# Fitting a minibinder to a strand edge on beta-hydroxyacyl-ACP dehydratase

This site poses a mixed chemical problem. An exposed beta strand offers backbone hydrogen bonds, which demand precise alignment, while the neighbouring helix and loops set hydrophobic side chains among charged ones. A binder has to cover the greasy surfaces without stranding polar groups away from water.

The target is beta-hydroxyacyl-ACP dehydratase from an Omnitrophica bacterium, and the binder is an 88-residue miniprotein. All structures and binding effects here are computed rather than measured, and they could be mistaken.

Target sequence: MMRFLEAEIERLDGEEKVFQGCARFTGEEPFFRDHFPGYPLVPGVLLLECMRGTCMRALEFADRPVRLKETSRVRFIRPVQPPSELITVVRVDSESPLKVRAEIQDANQQKVATAAFVFEWSEGSV

Starting design: NDENESLELELKLEKVKIKVEVELNSDGTVITDIESTNLDVDEIIYEVISVVEEIVIEKGEELSKREILKEIKEAIKKLFRRFLRRLQ

Modelled complex:
Amino acid sequence: MMRFLEAEIERLDGEEKVFQGCARFTGEEPFFRDHFPGYPLVPGVLLLECMRGTCMRALEFADRPVRLKETSRVRFIRPVQPPSELITVVRVDSESPLKVRAEIQDANQQKVATAAFVFEWSEGSV
Amino acid sequence: NDENESLELELKLEKVKIKVEVELNSDGTVITDIESTNLDVDEIIYEVISVVEEIVIEKGEELSKREILKEIKEAIKKLFRRFLRRLQ
Repeated sequence: MMRFLEAEIERLDGEEKVFQGCARFTGEEPFFRDHFPGYPLVPGVLLLECMRGTCMRALEFADRPVRLKETSRVRFIRPVQPPSELITVVRVDSESPLKVRAEIQDANQQKVATAAFVFEWSEGSV
Repeated sequence: NDENESLELELKLEKVKIKVEVELNSDGTVITDIESTNLDVDEIIYEVISVVEEIVIEKGEELSKREILKEIKEAIKKLFRRFLRRLQ
């Protein structure tokens, strides 16, 4: 359940292939109860999902859904504790093959996490 | 000592590749570098990320970096064995 990921993404000014999205964590989210008691920490899997989801939304500007083929260079650089607002910046590096990379930054523009993905266009089923 | 410590594990089959590198840096940074192919391995990537966090957070103040990496290595090997059984 990705309640923290904003539905909107936006293209950055002056960049045709760069997009960003926002995610917010209040500390009230149920998963903090077990991750970790006394030490609320945004799970790395949710950071990875933020990056992948933002990449997929950026690609859907091309009117077709995508299927994930590869994940690489997944790095977690700074821990994130709530409350926090995170910005995911994504760049479409190539369209054949379909390569996208992502970086999460905190409110101080410090790098939190990175990942790179290879996708392929899927058939147009709903 | 105060040097960076790291481990690397790779599972490589005909159509599945998972490579994991974990580095514990002297400034407290934890880098988990994961390479994988196809959607069939998403769950194990998530499990690797989770187990690294669990070990580092719950045991990081009690153990040396080498001891933490040993724990991580054994945990990831266990995950790889479970994944291999599912492929059979």

Initially, the binder's third strand and the following loop pair with the backbone of target Lys69, Thr71 and Arg73. Its first helix runs from target Arg52, past Val45 and Gly44, to a loop carrying Phe36, Tyr39 and Leu41. Each trial mutates the template, meaning the best design so far, and is judged against it.

## Trial 1: isoleucine 34 to methionine, aspartate 42 to glutamine, isoleucine 57 to valine, glutamate 58 to isoleucine

Once these mutations are made, the predicted interaction is about as strong as before, and the template stays. Binder Met34 adds packing and a backbone hydrogen bond with target Val74. Meanwhile, target Arg52 loses its salt bridge to binder position 42 and its hydrogen bond to binder Tyr46. Gains and losses may cancel.

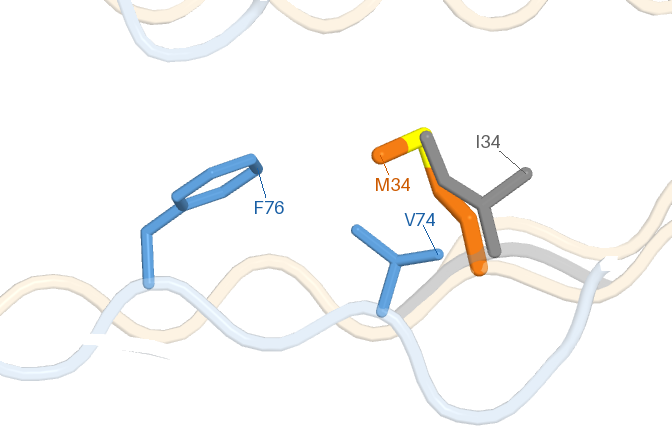
Isoleucine 34 to methionine beside target Val74 and Phe76, with the old side chain gray, the new one orange and target residues blue. Here and below, any dashes link polar atoms that lie close in one sampled model; only those that persist from model to model count as bonds in the text.

## Trial 2: isoleucine 34 to methionine, glutamate 35 to alanine, asparagine 38 to arginine, glutamate 53 to proline

Once these mutations are in the sequence, affinity is expected to be far lower, and no reliable binding geometry emerges. In the template, Glu53 hydrogen bonds to target His35 and the Gly44 backbone. Proline cannot replace those bonds and tends to break helices, making it the likeliest culprit of the four.

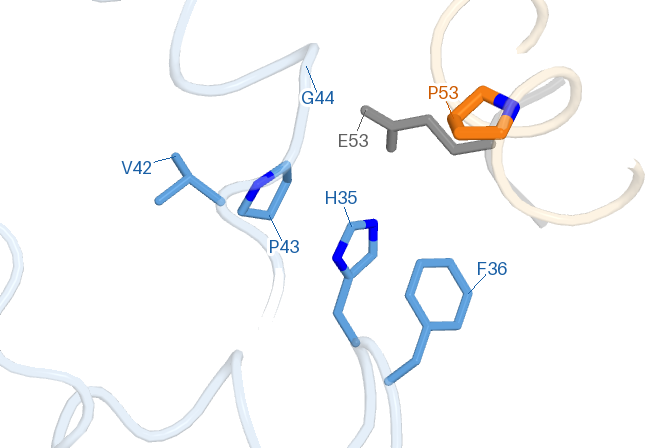
Glutamate 53 to proline, laid onto the template's pose, near target His35, Phe36 and Gly44.

## Trial 3: serine 36 to lysine, leucine 39 to alanine, glutamate 54 to lysine, isoleucine 57 to valine

Engineered into the template, these mutations tighten predicted binding, and all four carry forward. The smaller Val57 still touches target Phe36 and Tyr39 but releases Leu41, which binder Glu53 now reaches. Binder Lys54 keeps the contact with target Phe36, and binder Thr32 gains a backbone hydrogen bond to target Phe76, although the salt bridge to target Arg52 goes. The binder may be settling into a better seat, but no single mutation can be credited.

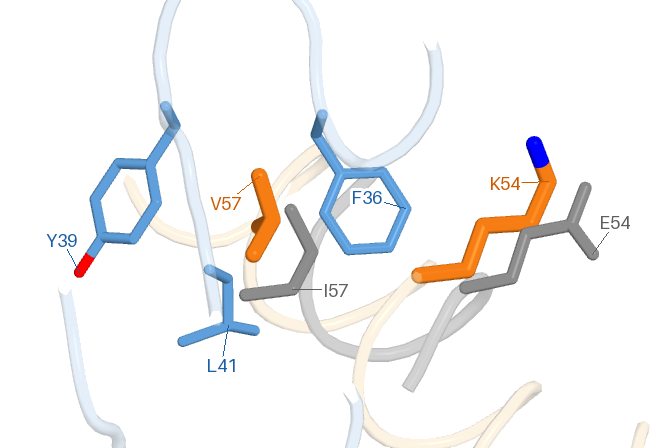
Isoleucine 57 to valine and glutamate 54 to lysine, with target Phe36, Tyr39 and Leu41.

## Trial 4: valine 57 to methionine

Predicted binding under this mutation is impaired. Methionine reaches target Leu41, but binder Glu53 loses that contact, and the backbone bond from binder Thr32 to target Phe76 disappears. The longer side chain may prop the binder out of position.

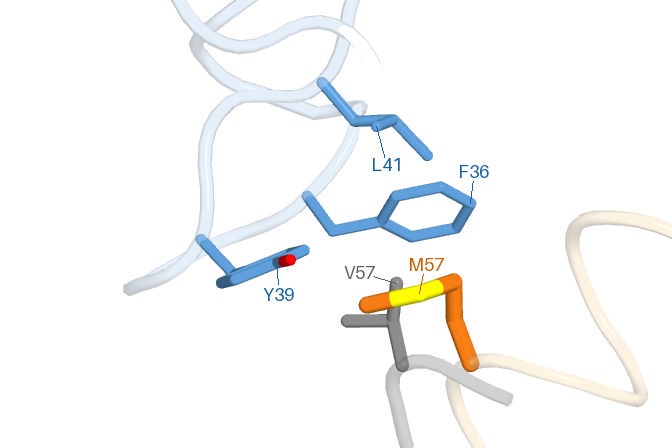
Valine 57 to methionine beside target Phe36, Tyr39 and Leu41.

## Trial 5: aspartate 33 to threonine, aspartate 42 to histidine, isoleucine 49 to threonine, valine 57 to threonine

Once these mutations are made, the modelled interaction is severely undermined. Neutral Thr33 forfeits the salt bridge with target Arg75. Binder Thr49 and Thr57 keep the old contacts but bring hydroxyls against largely hydrophobic surfaces. Lost charge pairing and the cost of burying polar groups could both contribute, and a new salt bridge from binder Lys36 to target Glu70 does not compensate.

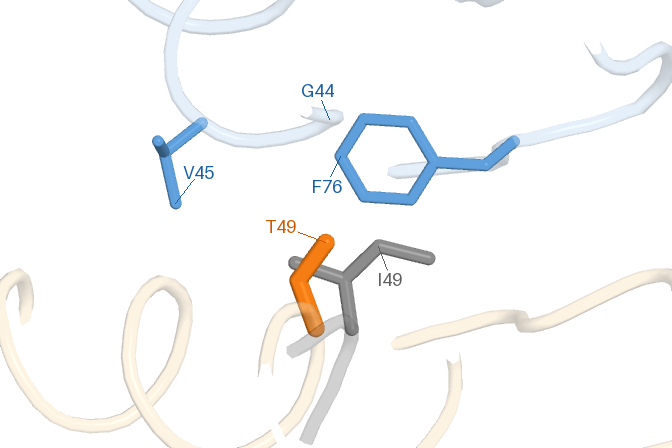
Isoleucine 49 to threonine among target Gly44, Val45 and Phe76.

## Trial 6: isoleucine 31 to leucine

With leucine in the sequence, affinity is predicted to be lower. Binder Ile31 lies across target Arg75 and Ile77, whereas leucine reaches only Arg75. The two side chains are the same size, so shape probably matters: isoleucine branches nearer the backbone, which also suits strands.

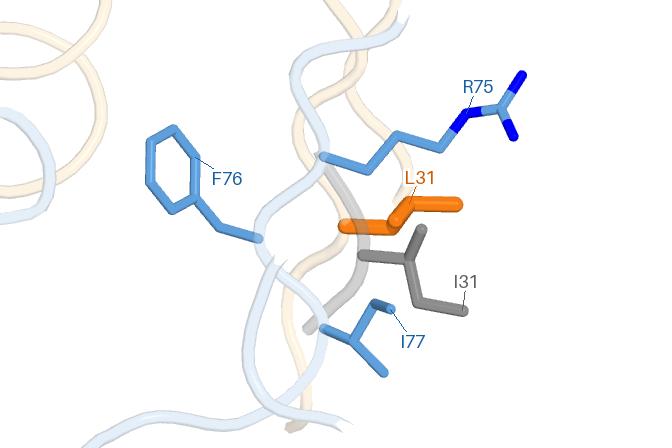
Isoleucine 31 to leucine alongside target Arg75, Phe76 and Ile77.

## Trial 7: tyrosine 46 to leucine

Built into the template, this mutation loosens predicted binding. Binder Tyr46 rests on target Val45 and Leu48 while hydrogen bonding to Arg52. Leucine retains only the Val45 contact, apparently lacking both the reach and the polar tip for this patch.

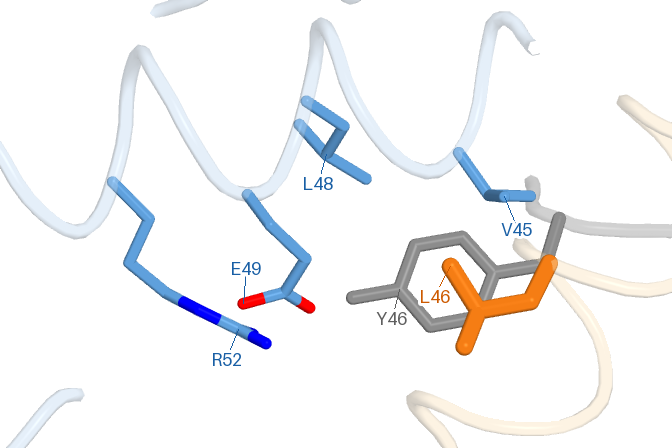
Tyrosine 46 to leucine facing target Val45, Leu48, Glu49 and Arg52.

## Trial 8: glutamate 53 to tyrosine

Computed binding under this mutation is improved, and Tyr53 joins the template. Glutamate's hydrogen bonds to target His35 and Gly44 give way to a ring that keeps contact with target Phe36 and Leu41 and extends to Pro79. Along the strand, binder Thr29, Val30 and Ile34 gain packing with target Ile77, Pro79 and Phe76, respectively. By spanning two target loops, tyrosine may help seat the strand too.

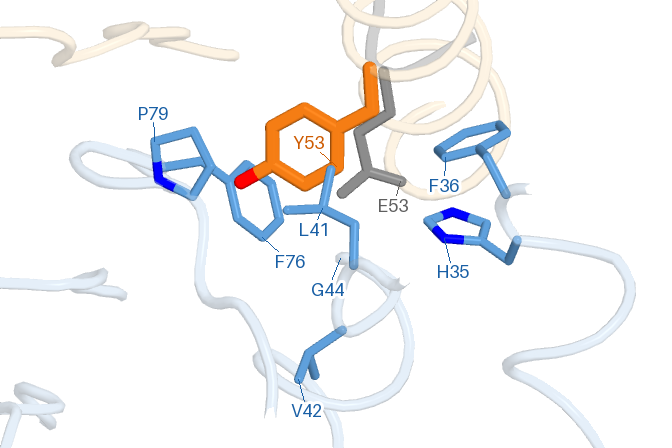
Glutamate 53 to tyrosine among target His35, Phe36, Leu41, Gly44 and Pro79.

## Trial 9: glycine 28 to tyrosine, aspartate 33 to glutamate, isoleucine 34 to lysine, isoleucine 49 to asparagine

Once these mutations are made, the predicted interaction is greatly weakened, and the binder's placement becomes uncertain. In the template, both isoleucines touch target Phe76. Substituting a charge and an amide plausibly spoils that hydrophobic cluster, though the other mutations may contribute.

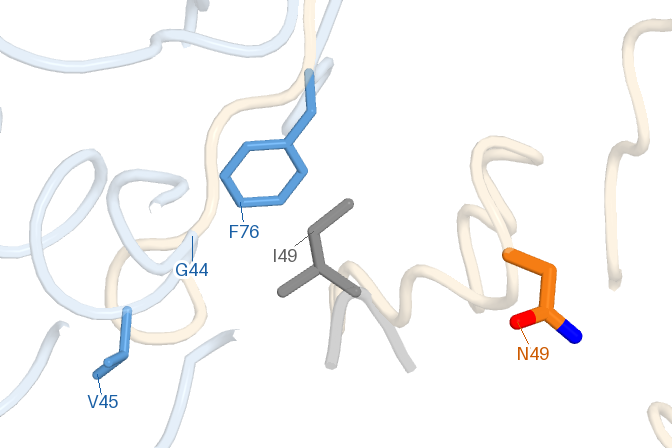
Isoleucine 49 to asparagine, laid onto the template's pose, near target Gly44, Val45 and Phe76.

## Trial 10: threonine 32 to isoleucine

Once isoleucine is in the sequence, expected affinity is far lower. It touches target Phe76, but the backbone hydrogen bond to that residue is lost. Binder Val30, Ile34 and Lys36 also lose contacts with target Pro79, Phe76 and Thr71, respectively. Exchanging a hydroxyl for a bulkier hydrocarbon group seems to disturb the strand along its length.

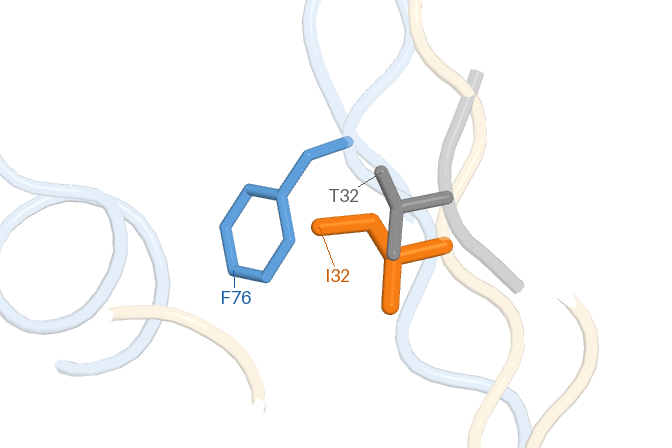
Threonine 32 to isoleucine next to target Phe76.

## Trial 11: tyrosine 46 to methionine

Engineered into the template, this mutation sharply loosens modelled binding. Methionine keeps contact with target Val45 but loses Leu48 and the hydrogen bonds to Glu49 and Arg52. As with leucine, hydrophobic character alone appears insufficient here.

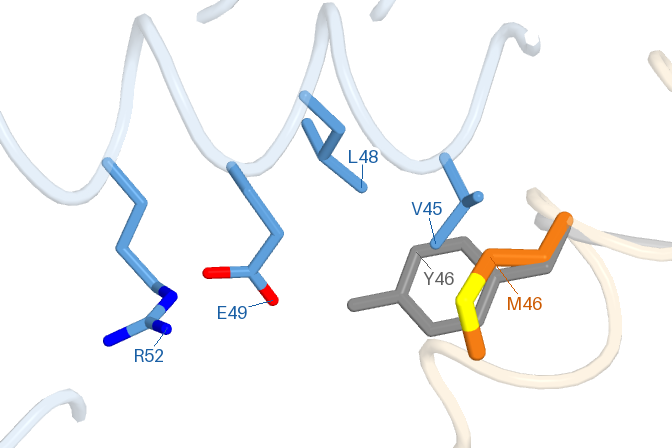
Tyrosine 46 to methionine facing target Val45, Leu48, Glu49 and Arg52.

## Trial 12: threonine 29 to tryptophan, aspartate 42 to leucine, tyrosine 46 to tryptophan, valine 57 to phenylalanine

Predicted binding under these mutations is badly impaired, and the binder shifts. Its Leu42 loses the hydrogen bond to target Thr71, and its Trp46 loses those to target Glu49 and Arg52. Binder Phe57 reaches target Leu41, but binder Trp29 only grazes target Ile77. The combined bulk may prevent a close fit.

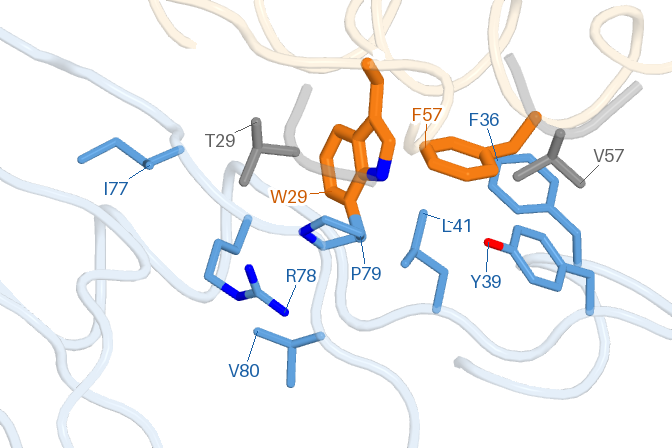
Valine 57 to phenylalanine and threonine 29 to tryptophan, with target Phe36, Tyr39, Leu41, Ile77 and Pro79.

## Trial 13: valine 30 to methionine, isoleucine 31 to valine, isoleucine 34 to leucine, isoleucine 49 to leucine

Once these mutations are made, the computed interaction is heavily undermined, leaving no dependable model of the complex. The original residues cover target Gly44, Arg75, Phe76, Ile77 and Pro79. Every replacement is still hydrophobic, which suggests that shape matters, either at the interface or within the binder's own fold.

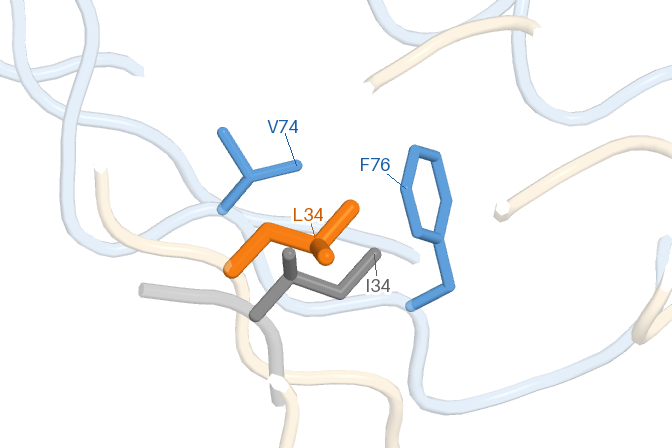
Isoleucine 34 to leucine beside target Val74 and Phe76.

## Trial 14: threonine 32 to serine, serine 50 to alanine, tyrosine 53 to leucine, valine 57 to isoleucine

With these mutations in the sequence, predicted affinity is much lower, and the binder cannot be placed with confidence. Its Leu53 is probably too short to span target Leu41 and Pro79, and serine favors strands less than threonine does. Neither explanation is isolated here.

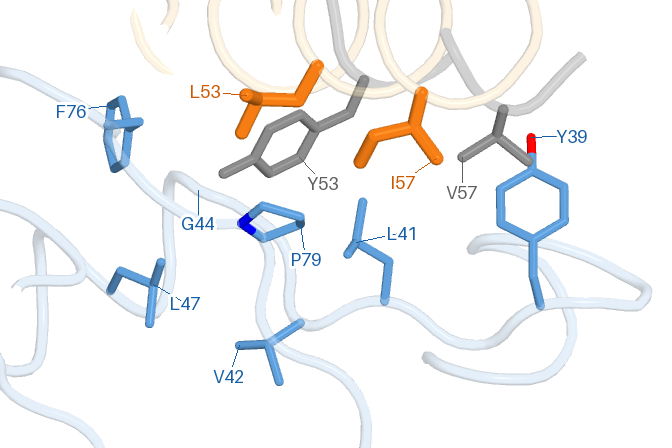
Tyrosine 53 to leucine and valine 57 to isoleucine, with target Tyr39, Leu41, Phe76 and Pro79.

## Trial 15: asparagine 38 to proline

Introduced into the template, this mutation roughly preserves predicted binding and is not carried forward. Neither residue holds a lasting contact with the target. A loop position with no binding partner can presumably accommodate proline's rigid backbone.

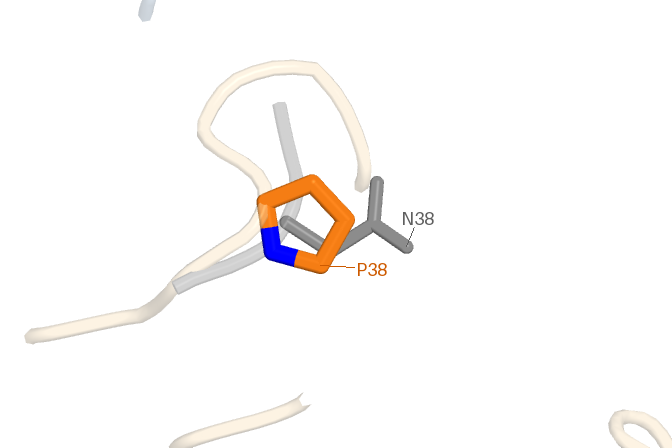
Asparagine 38 to proline, with no target residue near enough to draw.

## Trial 16: threonine 32 to isoleucine, aspartate 33 to glutamate, glutamate 35 to aspartate, threonine 37 to valine

Modelled binding under these mutations is strongly impaired. Binder Glu33 keeps the salt bridge with target Arg75, and this time Ile32 retains its backbone bond to target Phe76. However, binder Val30 releases target Ile77 and Pro79, and binder Ile31 also leaves Ile77. Loosening at this end of the strand may therefore explain both Ile32 results better than one broken hydrogen bond does.

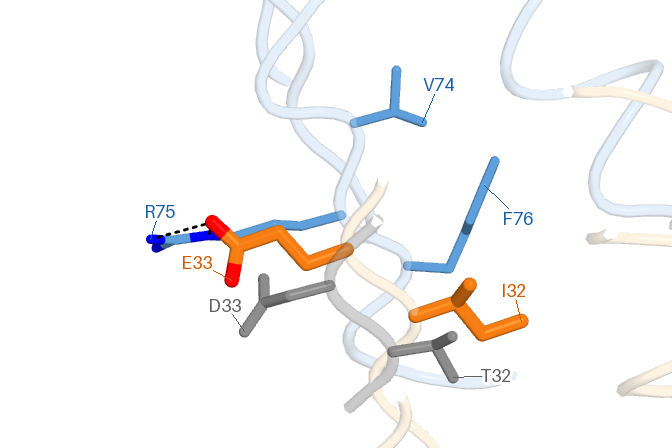
Threonine 32 to isoleucine and aspartate 33 to glutamate along target Val74, Arg75 and Phe76.

## Trial 17: threonine 32 to isoleucine, aspartate 33 to glutamate, isoleucine 34 to phenylalanine, tyrosine 53 to glutamate

Once these mutations are made, the interaction is predicted to be far weaker. Binder Glu53 recovers its hydrogen bonds to target His35 and Gly44 but gives up Leu41 and Pro79. Binder Val30 and Ile31 again separate from target Ile77. The result fits the earlier single mutations at positions 32 and 53.

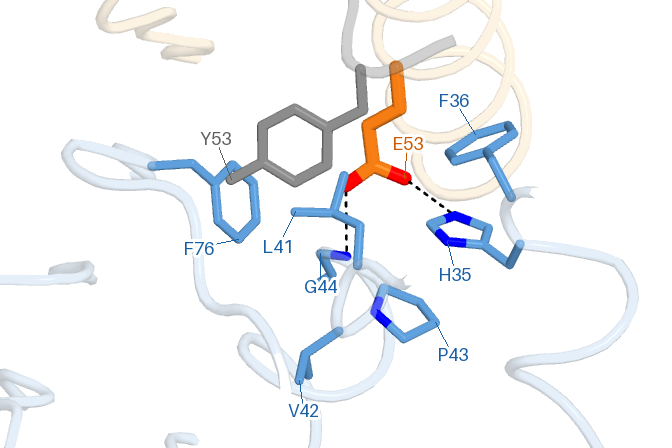
Tyrosine 53 to glutamate among target His35, Phe36, Leu41 and Gly44.

## Trial 18: tyrosine 53 to phenylalanine

Once phenylalanine is in the sequence, computed affinity is far lower. The ring still touches target Phe36 and Leu41 but no longer reaches Pro79, and the packing that binder Thr29, Val30 and Ile34 gain in trial 8 disappears. Only a hydroxyl is removed, and it has no identified hydrogen bond to the target, so the contacts only partly explain such a large effect.

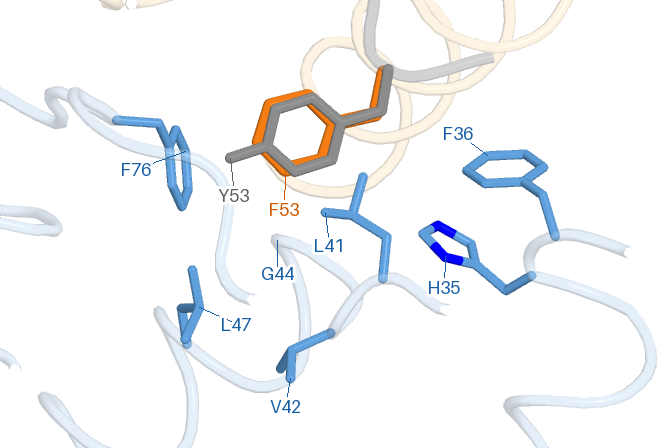
Tyrosine 53 to phenylalanine among target His35, Phe36, Leu41 and Phe76.

## The final design

The best design comes from trial 8 and is predicted to bind far better than the start, with a confidently modelled interface. It carries serine 36 to lysine, leucine 39 to alanine, glutamate 53 to tyrosine, glutamate 54 to lysine and isoleucine 57 to valine.

Final sequence: NDENESLELELKLEKVKIKVEVELNSDGTVITDIEKTNADVDEIIYEVISVVYKIVVEKGEELSKREILKEIKEAIKKLFRRFLRRLQ

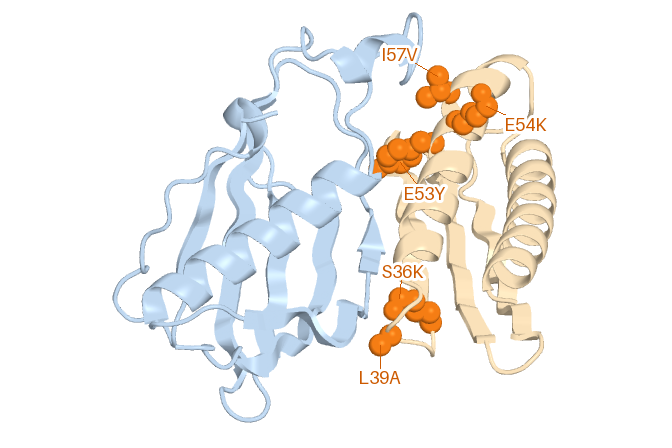
The final complex, with the target pale blue, the binder pale orange and side chains that differ from the start as orange spheres.

## What this target wants from a binder

The predictions favor a binder strand, residues 30 to 36, closely paired with the target backbone from Ile77 to Thr71. They prefer isoleucine at 31, lying across target Arg75 and Ile77, and the small, polar threonine at 32. Combined mutations also suggest keeping an acid at 33 for target Arg75 and hydrophobic side chains at 34 and 49 around target Phe76.

On the binder's helix, they favor two tyrosines. Tyr46 covers target Val45 and Leu48 while hydrogen bonding to Glu49 and Arg52, and Tyr53 spans target Phe36, Leu41 and Pro79. A compact valine at 57 suits target Phe36 and Tyr39.

The predictions argue against purely hydrophobic substitutes for either tyrosine and against extra bulk at 32 or 57. Less directly, they discourage polar side chains at 34 and 49 and proline within the helix. Throughout, a new local contact seems to be worth little if it costs the strand its grip near target Ile77 and Pro79.